Substitutions in a nanobody designed against FliW

The target was flagellar assembly factor FliW from Paenibacillaceae: MWIETAVLGRIEIAPEQVYLFPKGLPGFEEELRFAILPVEDTGFCYLQSLANAELAFVLINPFSIVPEYEFRLSEEDQLELGIEDQVIVYSIVTLREPFKRSTLNLLAPIVLSPATGSGRQVVLHHNDYGARHPLAAAGEGA

The starting binder was a nanobody (VHH), numbered sequentially along its chain: EVQLVESGGGVVQPGGSLRLSCVASRITFRLLIAAWYRQTPGNQRDWLATILPNGNAYYADSVKGRFTVSRDNAKNTVYLQMNSLRPEDTALYYCRDLIFGYWGQGTLVTVSS

Computed backbone of the complex, before any changes:
């Protein structure tokens, strides 16, 4: 299928790259369908709105930055996602200049269920995580 | 209720190896994102390793290079291979499911001469 993106122009994607967000995202509740677009060799991907070419989020695997990341879905979230044999977890990245100043949102990960093609942004109740966690490790100049 | 069951603990000499296993008590419960912890008396549980459904794994600095977490998705089982064991590795070892946050009861590892 073909989609429009502000950053990548018109691109062809596989149907398996599309996820339904039944409740959208906080602040974007009317955006119900997003595509996962990998950025080759960087460890990032885009979460691209299908309806709005101007709306995309940069995602990273939070375990690659915070290996001890504690993540617990509520039973409600798990049932709404319909998690079966797979789960994918991402954090939204805010890019900064210089890049080492960039942050990731550990408080509210994006959770995807490939089996149902569903996604949700989940707010974690374990309160030590922040919405603007530094992307660079503390030993790299926090 | 789902309960995680660890096994493979025991007594081993310094420099020895053990492999721990973790399974769920219910066959229908899928262990998707799992982590290993350990605890000594009077202390909080220390995180050791996390493994994702695709097999990607992450480790605490204290065990990196000595411990390896792995999984067999067909058996719904997560493993912790512990090599080059030291007396300070003596602890109760726990498996945890990070989807619901379930804990196991733990398996004891004792490293002594």
């Amino acid at each position: 299928m073909w989609i429009e993106t502000a950053v990548l122009g018109r691109i062809e994607i596989a149907p398996e790259q599309v996820y339904l967000f039944p409740k959208g995202l906080p602040g974007f509740e009317e955006e119900l369908r997003f595509a996962i677009l990998p950025v080759e060799d960087t460890g990032f991907c885009y979460l691209q709105s299908l309806a709005n070419a101007e709306l995309a989020f940069v995602l990273i695997n939070p375990f690659s930055i915070v290996p001890e990341y504690e993540f617990r879905l509520s039973e409600e979230d798990q049932l709404e996602l319909g998690i079966e044999d797979q789960v994918i977890v991402y954090s939204i990245v805010t890019l900064r200049e210089p890049f080492k100043r960039s942050t990731l949102n550990l408080l509210a990960p994006i959770v995807l269920s490939p089996a149902t093609g569903s996604g949700r942004q989940v707010v974690l109740h374990h309160n030590d995580y922040g919405a603007r966690h530094p992307l660079a490790a503390a030993g790299e100049g926090a | 209720e789902v309960q995680l069951v660890e096994s493979g603990g025991g007594v081993v000499q310094p420099g020895g190896s053990l492999r721990l296993s973790c399974v769920a008590s219910r066959i229908t419960f899928r262990l998707l994102i799992a982590a290993w912890y350990r605890q000594t008396p009077g202390n909080q549980r220390d995180w050791l390793a996390t493994i994702l459904p695709n097999g990607n794994a992450y480790y605490a600095d204290s065990v990196k290079g000595r411990f390896t977490v792995s999984r067999d998705n067909a058996k719904n089982t997560v493993y912790l291979q512990m090599n080059s064991l030291r007396p300070e590795d003596t602890a109760l070892y726990y498996c945890r499911d990070l989807i619901f946050g379930y804990w196991g009861q733990g398996t004891l590892v004792t490293v002594s001469s």

The site lay mostly in loops, within target residues N61 to V89, and mixed hydrophobic side chains with acidic ones. The binder met it with all three complementarity-determining regions (CDRs) and with framework residues Y37 and W47. All structures and effects on binding were computed, not measured. Each step was compared with the baseline, the best design up to that point.

Step 1 changed T to G at position 28 in CDR1 and I to L at position 99 in CDR3. Binder T28 had no stable contact, while I99 lay against target Q78 and V87 and shared a backbone hydrogen bond with target L73. In the model, the pair rendered the binder far stickier toward the target, and both were kept. G28 made no stable contact either. Binder L99 retained the backbone bond and packed against target F71 and L73, while its neighbour L98 gained a backbone bond to target F71 and contact with E68. Leucine probably seated CDR3 better along this loop, although neither substitution was tested alone.

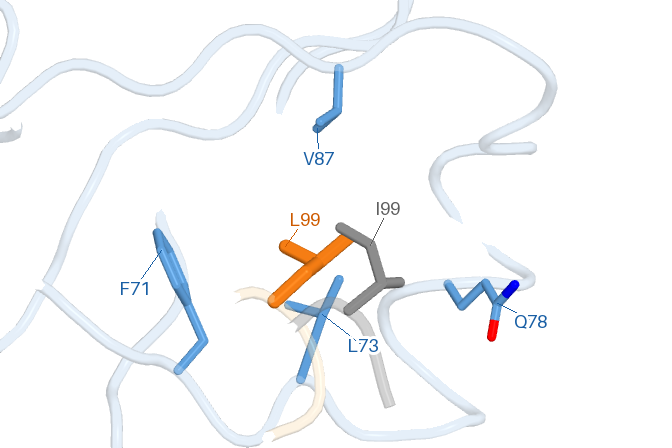
I to L at position 99, with the old side chain gray, the new one orange, and target F71, L73, Q78 and V87 blue. Only one of the repeated predictions is pictured each time, with dashes for its possible hydrogen bonds; the text counts only contacts that most of the models share.

Step 2 changed G to S at position 101 in CDR3, where glycine had only grazed target F71. The variant was predicted to perform better than the baseline and replaced it. Serine hydrogen-bonded to target E70 and the backbone of F71, and rested against target R72. Its small hydroxyl side chain apparently reached polar partners that glycine could not.

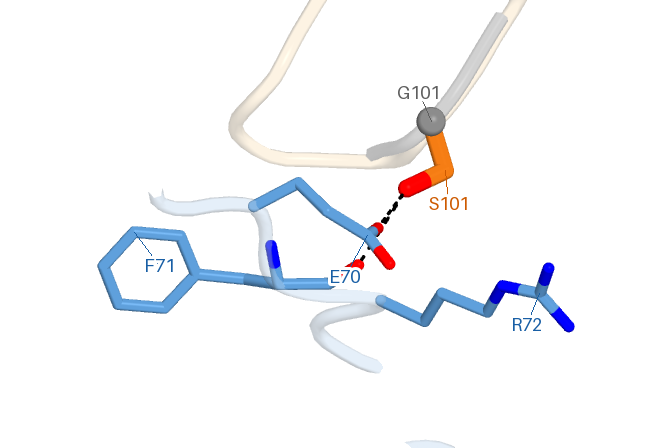
G to S at position 101, with target E70, F71 and R72.

Step 3 changed Y to F at position 58 in CDR2. The tyrosine had hydrogen-bonded to target N61 and lain against F63, S64 and P67. The substitution weakened predicted affinity and was dropped. Phenylalanine preserved the ring contacts but lost the bond to target N61, suggesting that the hydroxyl mattered. Binder S101 also lost a bond to the target F71 backbone.

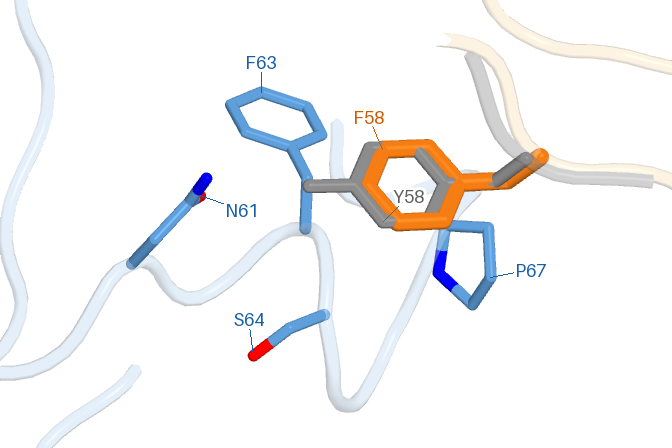
Y to F at position 58, with target N61, F63, S64 and P67.

Step 4 changed R to K at position 30 in CDR1. The arginine, salt-bridged to target D85 in the starting design, by now only brushed E84 and D85. Lysine produced equivalent computed binding and was not adopted. It brushed the same residues, as might be expected when one positive side chain replaces another at a loose contact.

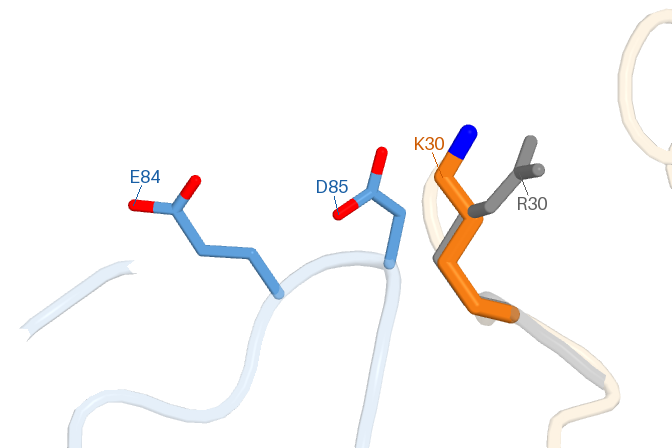
R to K at position 30, with target E84 and D85.

Step 5 changed L to R at position 98 and L to Y at position 99. Binder L98 had contacted target E68 and E70, and L99 target F71 and L73, with both leucines also bonding backbone to backbone with that loop. The modelled binder became far less sticky, and the baseline stood. The variant could not be placed reliably, so its contacts were unknown. The larger side chains may have disrupted the close backbone pairing.

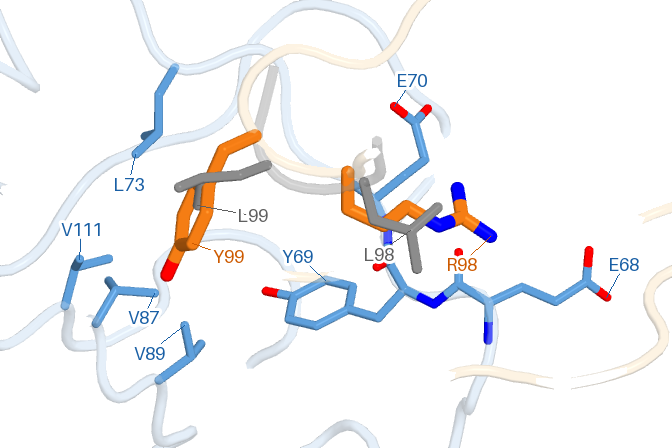
L to R at position 98 and L to Y at position 99, overlaid on the baseline pose, with target residues including E68, E70, L73 and V87.

Step 6 changed F to L at position 29 in CDR1 and L to I at position 52 in CDR2. Binder F29 had no lasting contact, and L52 leaned on target F63. The variant was predicted to perform on par with the baseline and was set aside. L29 remained unengaged, and I52 still met target F63, suggesting that either aliphatic shape suited the ring. Added packing elsewhere, including binder Y37 against target E68, brought no evident benefit.

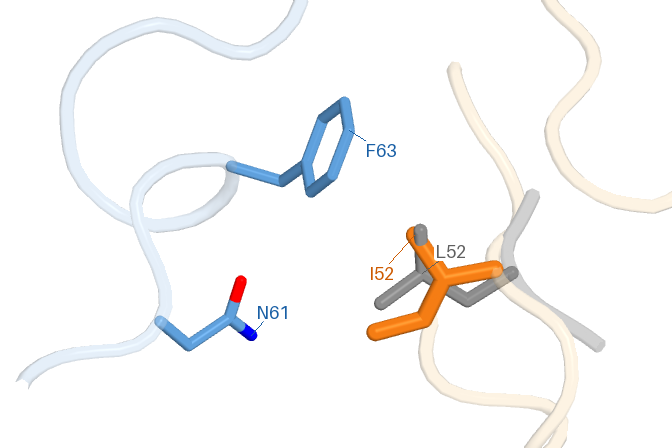
L to I at position 52, with target N61 and F63.

Step 7 again changed F to L at position 29, now with R to K at position 96 in CDR3. Binder F29 had no regular partner, whereas R96 lay against target E70 and formed a salt bridge with it. The pair improved predicted affinity and entered the baseline. K96 kept the salt bridge, L29 gained no partner, and binder Y37 again packed against target E68. Since L29 had also appeared in the neutral step 6, the shorter lysine was the likelier contributor, but it was not isolated and the contacts did not clearly explain the gain.

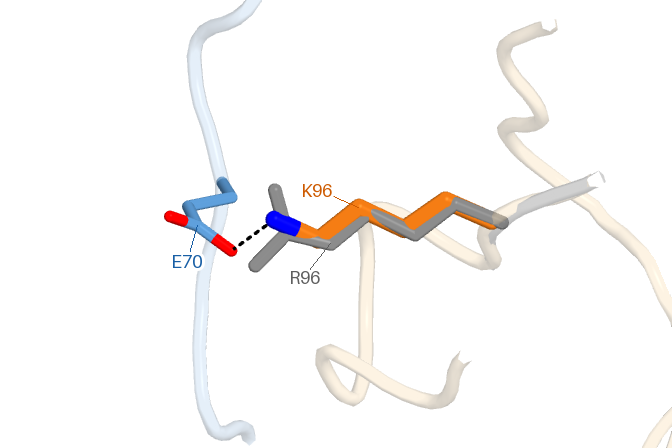
R to K at position 96, with target E70.

Step 8 changed R to I at position 26, a CDR1 site without persistent target contact. This rendered the modelled binder no more or less sticky, and arginine was retained. Isoleucine was equally unengaged, which probably explained why removing the charge mattered little.

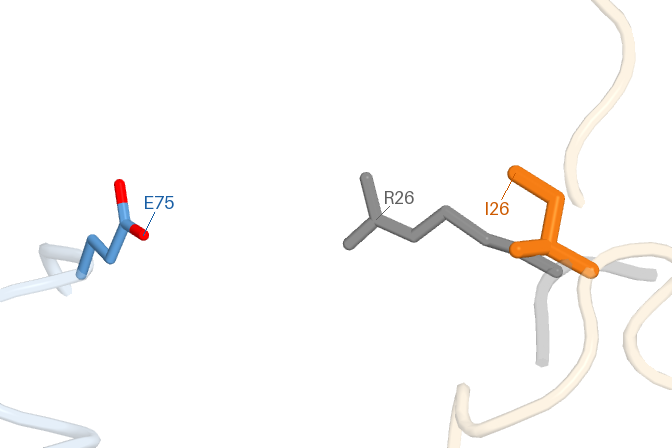
R to I at position 26, with target E75.

Step 9 changed R to K at position 30 and L to S at position 99. Binder R30 had skimmed target E84 and D85, while L99 held target L73 through packing and a backbone bond. The variant performed far worse in the prediction and was discarded. K30 skimmed only target E84. S99 kept the backbone bond and touched target F71, but the binder shifted and its S101 lost its bonds to F71. As K30 alone had been neutral earlier, losing the hydrophobic leucine was the likelier cause.

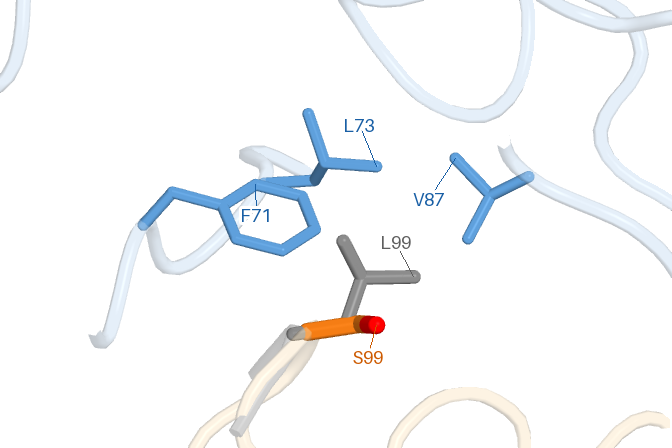
L to S at position 99, with target F71, L73 and V87.

Step 10 changed L to Q at position 52 and K to A at position 96. The leucine had rested on target F63, and the lysine had paired with target E70. Predicted affinity weakened greatly, and neither was kept. Q52 still met target F63 and added a hydrogen bond to N61, but A96 made no stable contact, and binder S101 lost its bonds to target F71. The missing salt bridge was a plausible cause, though a cost from the polar glutamine could not be excluded.

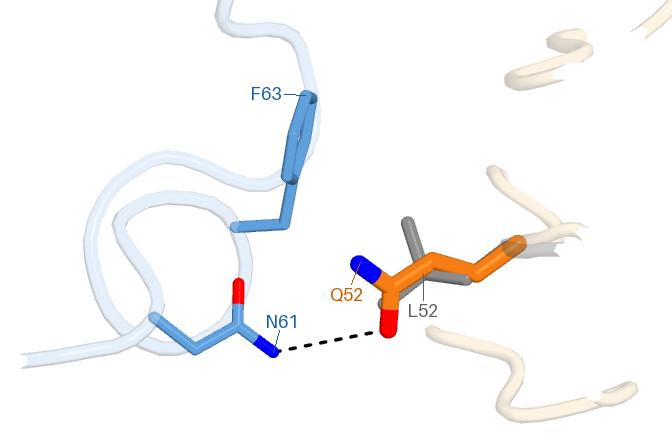
L to Q at position 52, with target N61 and F63.

Step 11 changed L to F at position 52 and F to P at position 100 in CDR3. Binder L52 had contacted target F63, and F100 target L73 and Q78. The pair produced far looser computed binding and was rejected. No dependable arrangement of the complex emerged. Proline may have distorted CDR3 while removing an aromatic contact, or phenylalanine may have crowded target F63.

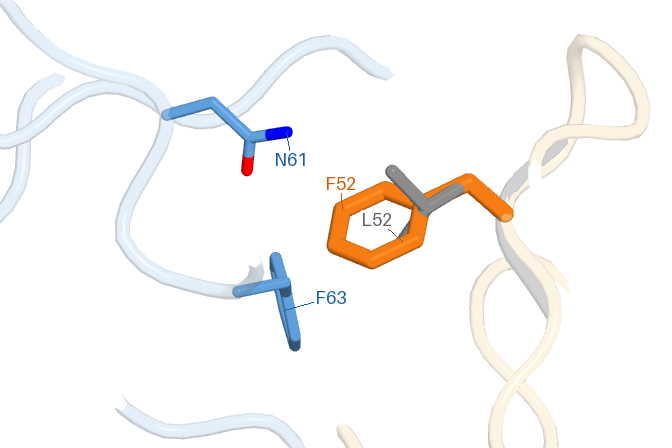
L to F at position 52, overlaid on the baseline pose, with target N61 and F63.

Step 12 changed I to V at position 33 in CDR1 and L to V at position 99. Binder I33 had spanned target F63 and V87, and L99 had engaged target L73. The modelled binder became less sticky, so the baseline remained. V33 no longer reached target V87. V99 kept the backbone bond and touched target F71 and L73, but binder S101 lost its bond to target E70 and its backbone pairing with F71. Either shorter side chain could have loosened the fit.

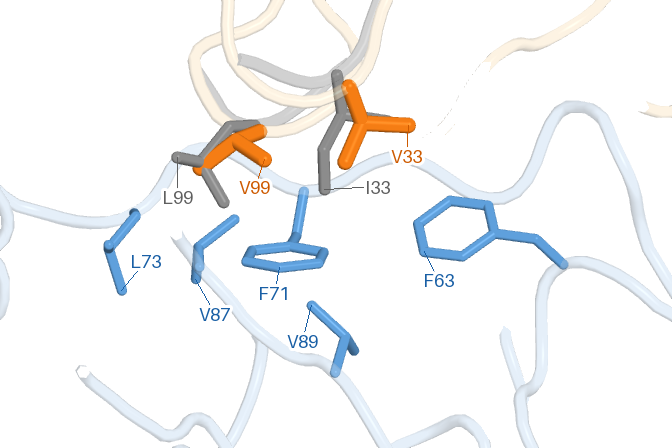
I to V at position 33 and L to V at position 99, with target F63, F71, L73, V87 and V89.

Step 13 changed L to A at position 98. The leucine had lain along target E68 and E70 and bonded to the backbone of F71. The variant was predicted to perform far worse and was dropped. Alanine kept the backbone bond and the E70 contact but lost target E68. Binder Y37 also lost its hold on E68, and binder S101 its bond to E70. Leucine's bulk thus seemed to support the surrounding polar contacts, perhaps by positioning the glutamates through their nonpolar stems.

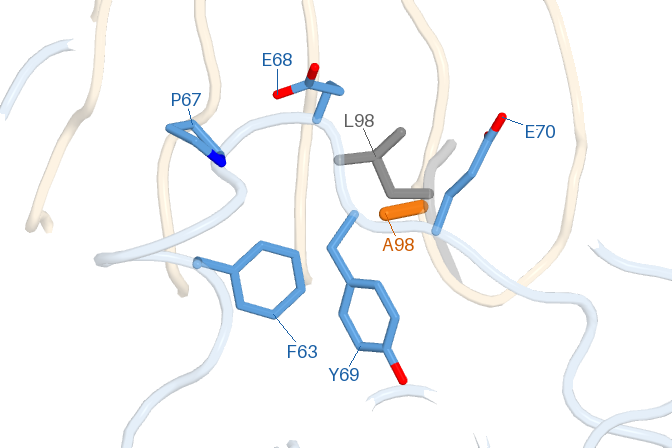
L to A at position 98, with target F63, P67, E68, Y69 and E70.

Step 14 changed K to L at position 96 and F to H at position 100. The lysine had formed the salt bridge with target E70, and the phenylalanine had covered target L73 and Q78. The pair sharply weakened predicted affinity and was not retained. The binder's placement was too uncertain to assign contacts. Leucine cannot form a salt bridge and histidine is more polar than phenylalanine, so either might have contributed.

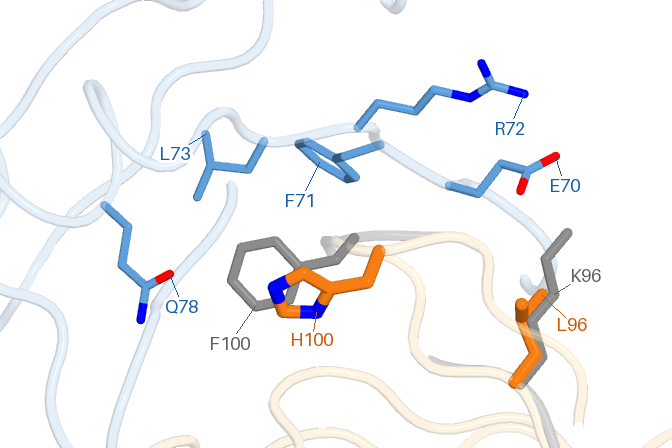
K to L at position 96 and F to H at position 100, overlaid on the baseline pose, with target E70, F71, R72, L73 and Q78.

Step 15 changed Y to F at position 58 and L to T at position 99. Binder Y58 had bonded to target N61 and contacted F63, S64 and P67, while L99 lay against target L73. The pair produced looser computed binding and was discarded. F58 lost target N61 and P67, and although T99 kept its contacts with L73, binder S101 lost its backbone pairing with target F71. F58 alone had already been unfavorable, leaving threonine's share unclear.

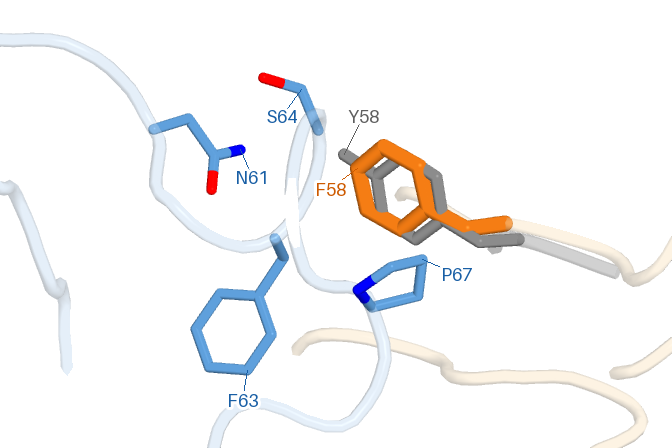
Y to F at position 58, with target N61, F63, S64 and P67.

The best design came from step 7, carried G28, L29, K96, L99 and S101, and was predicted to bind far better than the start: EVQLVESGGGVVQPGGSLRLSCVASRIGLRLLIAAWYRQTPGNQRDWLATILPNGNAYYADSVKGRFTVSRDNAKNTVYLQMNSLRPEDTALYYCKDLLFSYWGQGTLVTVSS

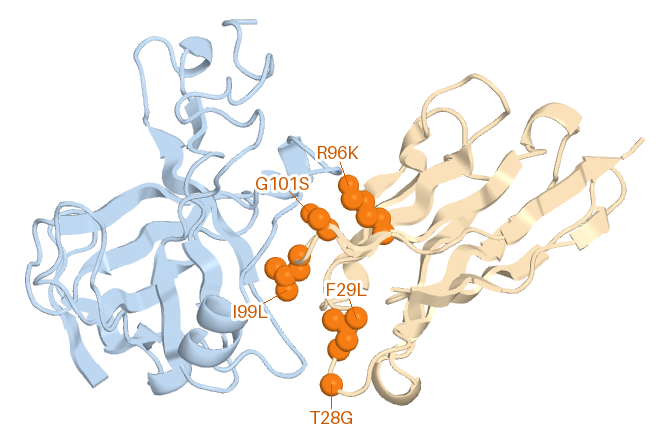
The whole final complex, with the target pale blue, the binder pale orange, and side chains differing from the start as orange spheres.

Overall, the predictions favored a CDR3 paired with the backbone of target F71 and L73. Within it, they favored a positive residue at position 96 facing target E70, leucine at 98 along target E68 and E70, leucine at 99 and phenylalanine at 100 against target L73, and a small hydrogen-bonding serine at 101. Elsewhere, they favored aliphatic binder residues at 33 and 52 around target F63 and a tyrosine at 58 to reach target N61, with the unvaried framework Y37 and W47 meeting target E68. The substitutions tried alone at binder positions 26 and 30 made little difference. The clearest things to avoid were truncating position 98 and removing the hydroxyl at 58. Paired substitutions also argued, less directly, against neutralizing position 96, replacing the leucine at 99 with smaller, polar or aromatic residues, and giving up the phenylalanine at 100.